# A minibinder on a MaoC family dehydratase

The starting design is an 83-residue minibinder that lays its second and third helices across a loop-rich face of a MaoC family dehydratase from a Gammaproteobacteria bacterium. All structures and binding effects here are computed, not measured.

Target sequence: MTVPAIGFDDLPALQAAVSAEFGPWGPPFRVTQELISAFGRMTRDEFWLHMDPERARRDSPIGTTIAHGFLVLALTPALAMGSPLEVTGYRTVFNAGLDRVRFVRPVPVDSEIIGRIRLAEVSTGSRGTRIRFEVQVRVVGTAGPALVYELLVAYE

Starting binder: GVSIEELRKLDKEEFIKFQQEFLEYFQERLEEYEEKMREGTITEEEEKAYYTLFEFHNALQFAYLIGDKERFIEALEKYQESN

Predicted starting complex, target first:
């Protein structure tokens, strides 16, 4: 299965690729306590719900620690999500920002997370094209996403 | 739905089950708004309602996750006063 290859400056073709439909879920990524604890120490977000498995077992109805919301967001590049298109012909590409980040469901320790992406919007910037993707992250076996956000990517 | 007085009478397991079901109800409502946003059919009033609902969801979920029954009830009271 190949995805369409569309030049970054081919606005009609890019617009035609906008869809409410997501691509396939990527392969699973396991969120371990080691990873959560490292992130918490690095960011100084050491709240017991993330950092203290014994207290989480005792005091949280979840019964385990959970990942920081920002850790889940930071992990999305590692989720190997299948893009609905290949954008070509640009000299540079960079992440220009995020919009509408929603932390919906917790990600318990040792959960596997999977991601998917859709092309939500195409627009022009001062020197090129901006593509807005919607990204969803889900814990395997749950009813819906743990994280939803929009990624703005600049192609020049 | 269950009144605040009745919620206070629930034992721990019953209260947790109520919390889980209520949060799922919220998540389903939020997802309905998300679909409208994705399809481009959401109204201004619905979008405002979405952000309000999302804030209540966050407060309720946090209280649930940390096992704080009174904090959950307080958040639910605020939601009911607004709706």
């Amino acid at each position: 299965m190949t995805v369409p290859a569309i030049g970054f400056d081919d606005l009609p073709a890019l617009q035609a690729a906008v869809s409410a439909e997501f691509g396939p879920w990527g392969p699973p990524f396991r969120v371990t306590q080691e990873l959560i604890s490292a992130f918490g120490r690095m960011t100084r977000d050491e709240f017991w719900l993330h950092m203290d498995p014994e207290r989480a077992r005792r005091d949280s109805p979840i019964g385990t620690t959970i990942a920081h919301g920002f850790l889940v967001l930071a992990l999305t590049p590692a989720l190997a999500m299948g893009s609905p298109l290949e954008v070509t012909g640009y000299r540079t590409v960079f992440n220009a920002g995020l919009d509408r980040v929603r932390f919906v469901r917790p990600v318990p320790v040792d959960s596997e997370i999977i991601g998917r992406i859709r092309l939500a919007e195409v627009s022009t910037g001062s020197r090129g094209t901006r593509i807005r993707f919607e990204v969803q992250v889900r814990v395997v076996g749950t009813a819906g996403p743990a994280l939803v956000y929009e990624l703005l990517v600049a192609y020049e | 739905g269950v009144s605040i007085e009745e919620l206070r009478k629930l034992d721990k397991e019953e209260f947790i089950k109520f919390q889980q079901e209520f949060l799922e109800y919220f998540q389903e409502r939020l997802e309905e708004y998300e679909e409208k946003m994705r399809e481009g059919t959401i109204t201004e009033e619905e979008e405002k309602a979405y952000y309000t609902l999302f804030e209540f969801h966050n407060a309720l979920q946090f209280a649930y996750l940390i096992g704080d029954k009174e904090r959950f009830i307080e958040a639910l009271e605020k939601y009911q006063e607004s709706n």

Helix 2 is largely electrostatic: its Glu31 and Glu34 pair with target Arg105, Arg100 and Arg102, and its Arg38 with target Glu134. Helix 3 runs past target Arg102 and Val104, then presents Phe62, Tyr64, Leu65 and Ile66 to a hydrophobic patch around target Phe47, Trp48, Leu49 and Pro61. All mutations are in the binder, each mutant built on the running best.

## Ile16Trp, Tyr64Met and Leu65Thr

Owing to these three mutations, the predicted complex weakens sharply. Ile16 and Tyr64 originally rest on target Pro61, and Leu65 on target Leu49, Ile62 and Pro106. The mutant cannot be placed reliably, so disruption of this patch is only an inference.

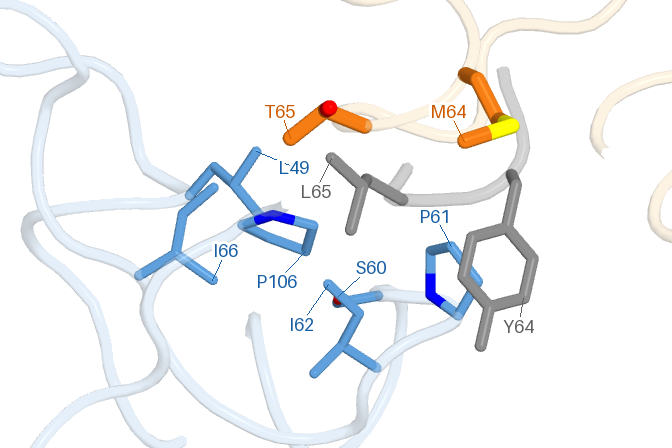
Leu65Thr and Tyr64Met near target Leu49, Pro61 and Ile62, with old side chains gray, new ones orange and target residues blue. The close-ups each come from a single predicted structure, whose polar contacts are dashed; the text goes by what most predictions agree on, which may be fewer bonds.

## Glu34Ser

With Glu34Ser in place, the binder is predicted to match the running best. Serine gives up the salt bridges to target Arg100 and Arg102 and only grazes the latter, so those bridges look dispensable. The starting design stays.

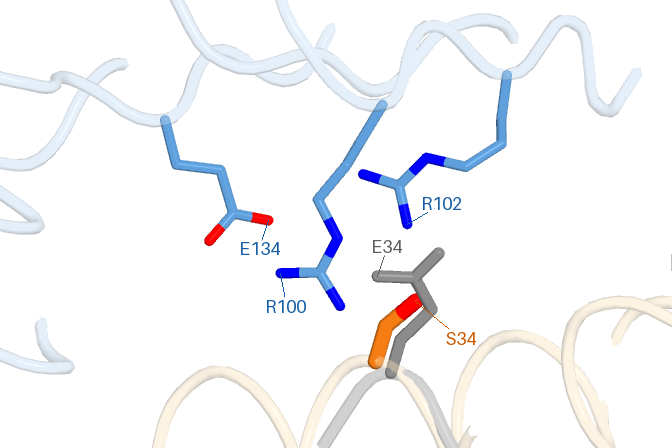
Glu34Ser beside target Arg100, Arg102 and Glu134.

## Phe54Tyr

The Phe54Tyr mutant is expected to bind about the same, and is not kept. The helix 3 ring still lies against target Arg102, and its new hydroxyl bonds to the backbone of target Phe103 without evident benefit.

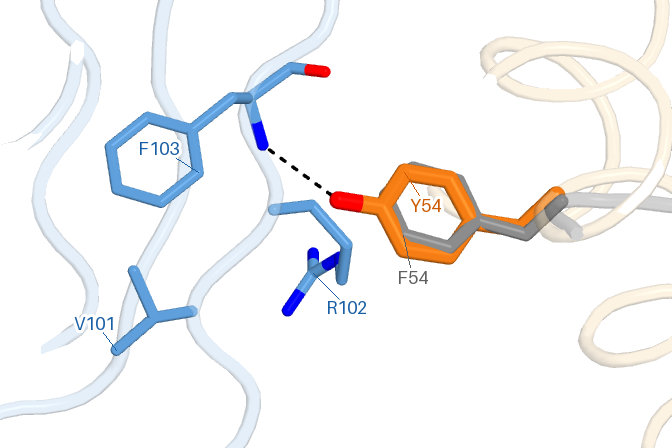
Phe54Tyr beside target Arg102 and Phe103.

## Phe62Asn

The computed outcome for Phe62Asn, against the running best, is a loss. Phenylalanine meets target Phe47, whereas the small, polar asparagine finds no lasting partner. That aromatic pairing probably helps seat helix 3.

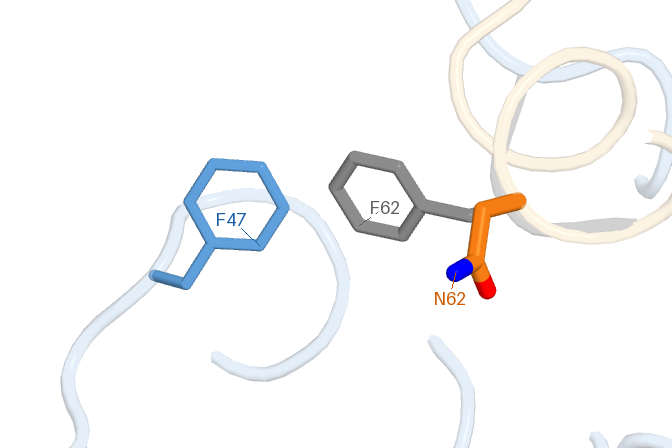
Phe62Asn beside target Phe47.

## Arg38Gln

Owing to Arg38Gln, the modelled complex weakens. Arginine stretches along target Ala20, Phe22 and Arg118 and forms a salt bridge with Glu134; glutamine manages only a hydrogen bond to Glu134. Binder Tyr50 and His57 also lose contacts, so the cost may extend beyond this site.

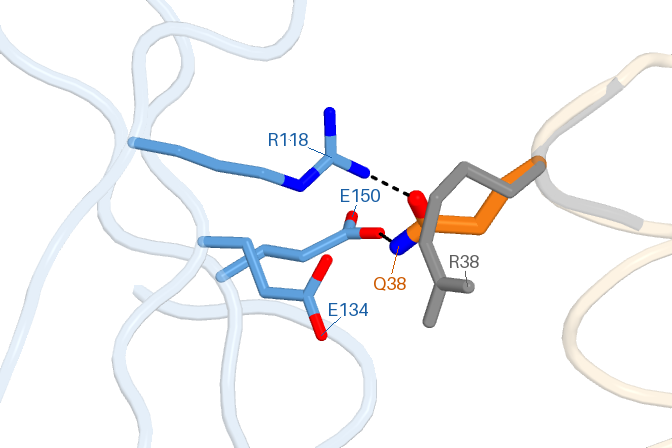
Arg38Gln near target Arg118 and Glu134, with the old binder laid onto the new pose.

## Leu65Ser

With Leu65Ser in place, predicted binding matches the running best, which stays. Serine keeps the backbone hydrogen bond to target Ser60 but sheds leucine's hydrophobic contacts, and binder Glu31 and Gln61 lose polar links too. The contacts don't explain this tolerance.

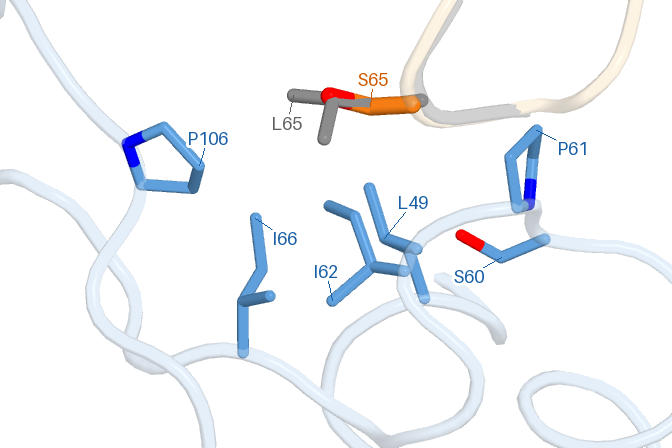
Leu65Ser among target Leu49, Ser60, Ile62 and Pro106.

## Gln27Tyr

Here is how Gln27Tyr fares: it is predicted to bind better, and becomes the running best. On helix 2, glutamine touches only target Arg105, while tyrosine covers Val104 as well. The broader ring apparently outweighs the loss of binder Glu31's salt bridge to Arg105.

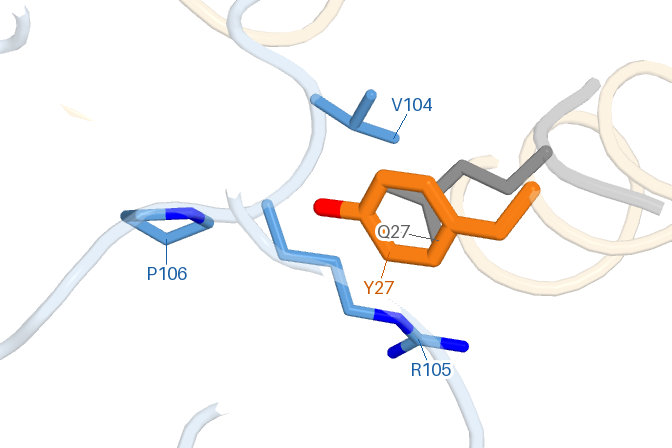
Gln27Tyr beside target Val104 and Arg105.

## Arg38Gln, Gln61Met and Gly67Met

The predicted outcome for this trio is a loss. Gln38 stays against target Phe22 and Arg118 but lacks the Glu134 salt bridge. Met61 trades a hydrogen bond to target Val104's backbone for contact with Pro106, and Met67, in the loop after helix 3, reaches target Pro61. Arg38Gln is a plausible contributor, given its effect alone.

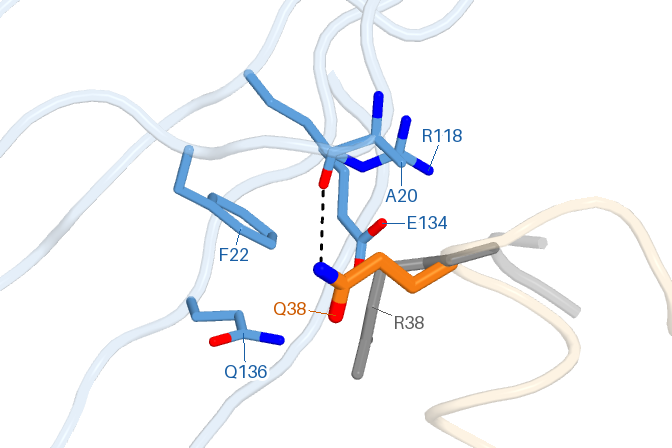
Arg38Gln among target Ala20, Phe22, Arg118 and Glu134.

## Met37Arg, Tyr51Asp and Phe54Tyr

Owing to these mutations, the computed complex strengthens, and all three carry forward. Tyr51 has no stable partner by this stage, whereas Asp51 pairs with target Arg102, which releases binder Glu34. Tyr54 keeps target Arg102 and adds both packing and a backbone hydrogen bond at Phe103. Arg37 lies against target Arg100, as methionine does, despite the like charge. Phe54Tyr alone changes little, so the gain probably needs a companion mutation or the Tyr27 background.

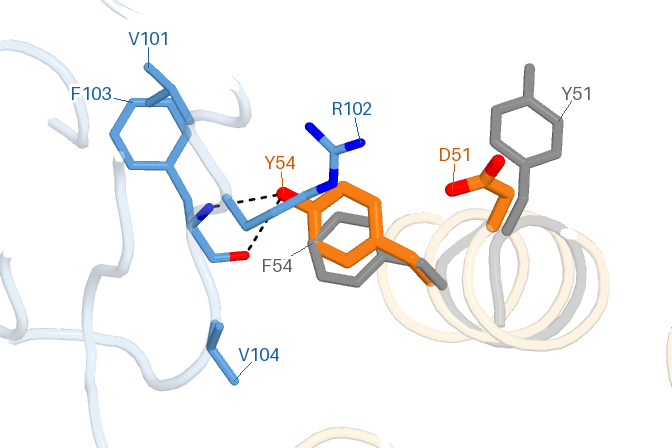
Phe54Tyr and Tyr51Asp beside target Arg102 and Phe103.

## Glu31Asp

With Glu31Asp in place, the binder is expected to equal the running best, so glutamate stays. Glu31 only skims target Gln136 and Pro145; Asp31 pairs with target Arg105, but binder Glu24 loses its own bridge there. One acid seems simply to replace another.

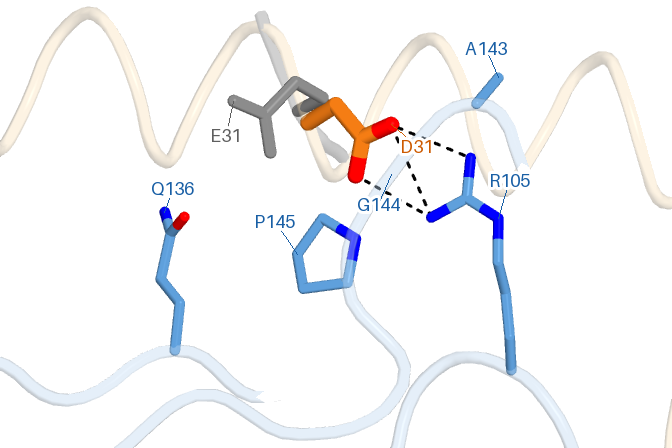
Glu31Asp near target Arg105, Gln136 and Pro145.

## Arg38Thr, Tyr50Asp and Tyr64Phe

This mutant is predicted to bind about the same, and is not adopted. Thr38 still contacts target Phe22 and Arg118, with a hydrogen bond replacing the Glu134 salt bridge. Asp50 turns simple contact with target Arg102 into a charge pair, and Phe64 touches target Ile62 as well as Pro61. Arginine at 38 is thus replaceable here, though the other mutations may be compensating.

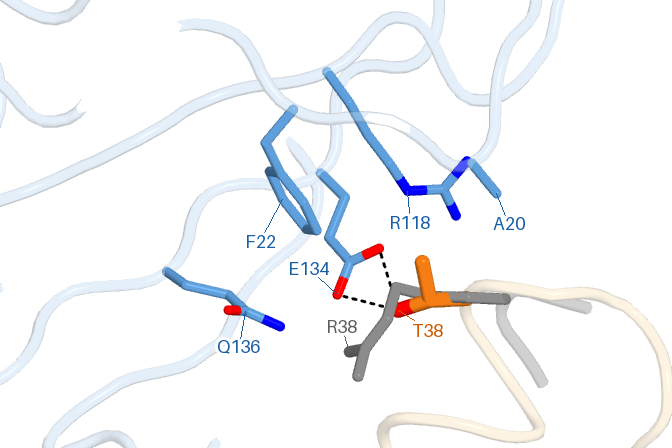
Arg38Thr among target Ala20, Phe22, Arg118 and Glu134.

## Leu30Asn, Tyr54Leu and Ile66Val

Against the running best, the modelled outcome for these three is a loss. Position 30 still only brushes target Val104, and Val66 retains target Phe47 and Trp48. Leu54, however, loses both interactions with target Phe103, and binder Asp51 parts from target Arg102. That points toward position 54 without isolating it.

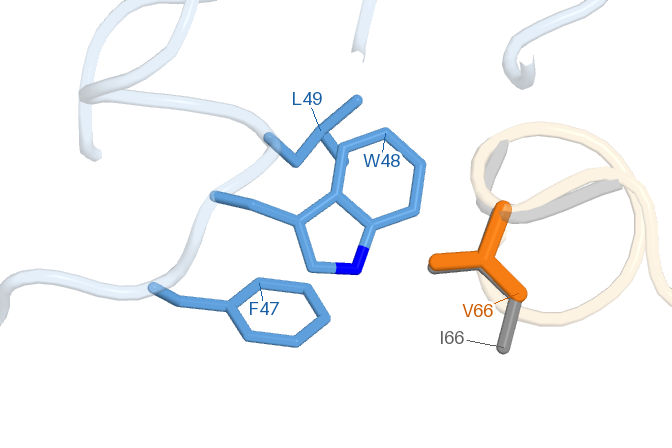
Binder Ile66Val beside target Phe47, Trp48 and Leu49.

## Glu28Asp

With Glu28Asp, the predicted complex holds much as before, and the running best stands. Neither acid engages the target consistently from this helix 2 position, which presumably explains the indifference.

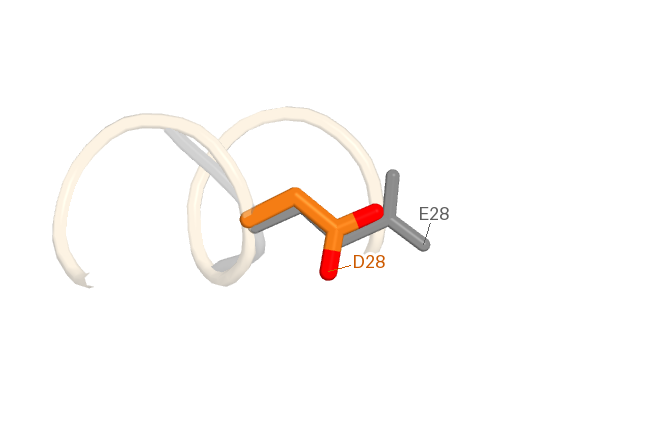
Glu28Asp, with no target residue close enough to draw.

## Arg37Tyr, Tyr64Leu and Gly67Trp

With these in place, the binder is predicted to underperform the running best. Tyr37 keeps contact with target Arg100 without the like charge, Leu64 stays on target Pro61, and Trp67 leans on that proline, which glycine hardly reaches. The contacts don't explain the loss; perhaps the binder's loop needs glycine's flexibility.

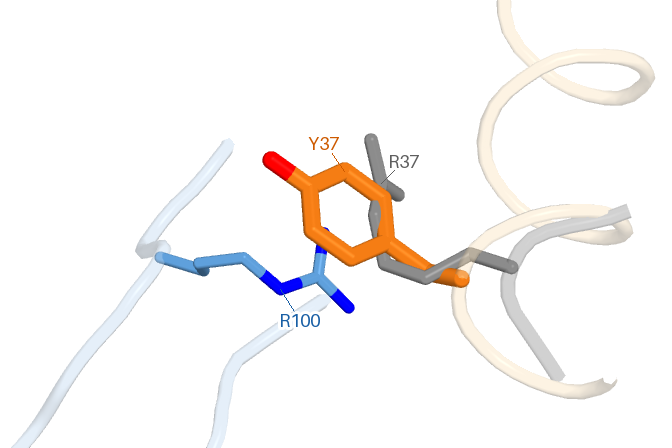
Arg37Tyr beside target Arg100.

## Asn58Arg

As for Asn58Arg, it is expected to bind about the same, and is left behind. Either side chain only skirts target Phe103 from helix 3. Binder Tyr54 and His57 lose some packing, at no apparent cost.

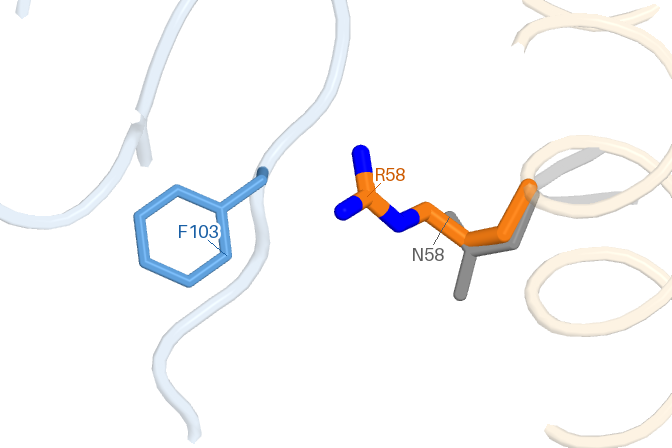
Asn58Arg beside target Phe103.

## Arg38Glu, Ile66Met and Gly67His

The computed outcome for this set is a large loss. Glu38 hydrogen-bonds to target Gln136 but faces Glu134 with like charge instead of a salt bridge. Met66 loses target Trp48, and binder Phe62 leaves target Phe47. His67 gains contacts along target Asp59 to Pro61, while binder Leu65 loses its bond to Ser60. Repulsion and a disturbed hydrophobic patch may both contribute.

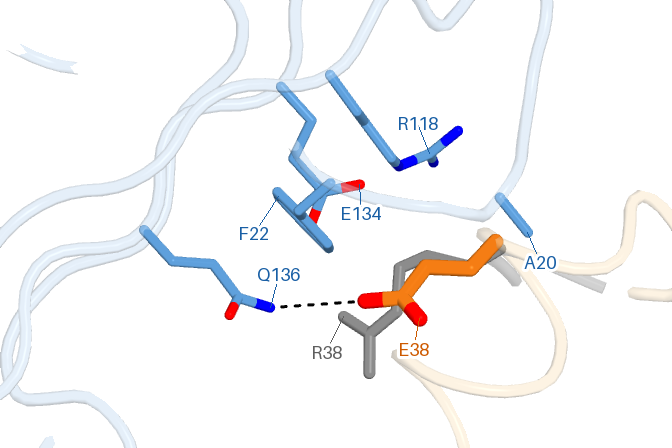
Arg38Glu among target Phe22, Arg118, Glu134 and Gln136.

## Asp51Ala, Tyr54Arg and Tyr64Arg

Owing to these mutations, the predicted complex weakens greatly. Ala51 cannot pair with target Arg102, and Arg54 puts positive charge beside it while abandoning Phe103. Arg64 scarcely reaches target Pro61, where tyrosine sits, and binder Gln61 loses its bond to target Val104. Reversing the charge around Arg102 is a likely cause, though not separable from the rest.

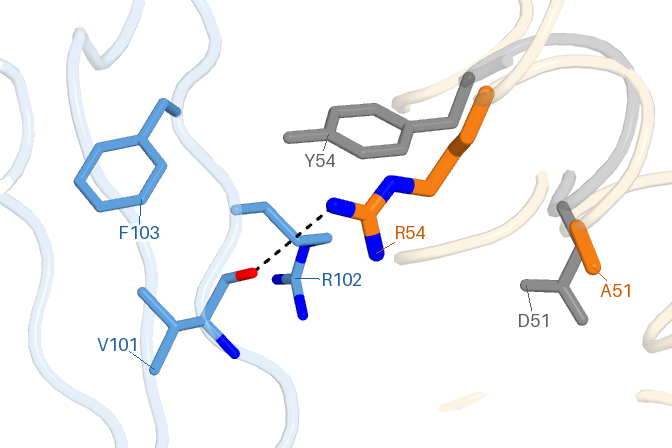
Tyr54Arg and Asp51Ala beside target Arg102 and Phe103.

## Gln27Tyr, Met37Arg, Tyr51Asp and Phe54Tyr together

The overall best design carries these four mutations. It is predicted to bind better than the start, with a confidently modelled interface.

Final binder: GVSIEELRKLDKEEFIKFQQEFLEYFYERLEEYEEKRREGTITEEEEKAYDTLYEFHNALQFAYLIGDKERFIEALEKYQESN

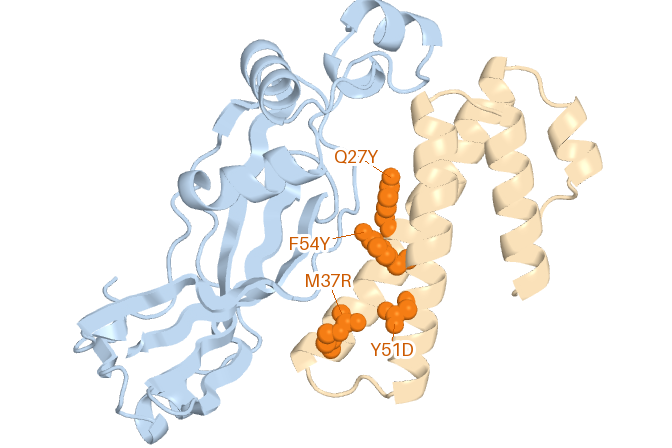
The final complex, with the target pale blue, the binder pale orange and side chains that differ from the start as orange spheres.

The predictions favor aromatic cover along the target's loop from Arg102 to Arg105. Binder Tyr27 is the only gain isolated to one mutation; Tyr54 and acidic Asp51 help as part of a set with Arg37, while His57 and Gln61 hydrogen-bond to the loop's backbone. At the hydrophobic patch, they favor aromatic Phe62, and the best design keeps a branched hydrophobe at 66 against target Phe47 and Trp48, with Ile16 and a ring at 64 against target Pro61. Binder position 38 appears to need both packing on target Phe22 and Arg118 and a polar link to Glu134, which arginine supplies, as does threonine in one combination.

Extra salt bridges bring no automatic predicted gain, and binder positions 28, 31, 34 and 58 tolerate the substitutions tried, as 65 does serine. The predictions argue against asparagine at 62 and glutamine at 38. Less certainly, since these appear only in combinations, they disfavor an acid at 38, leucine or arginine at 54, and bulky replacements for Gly67.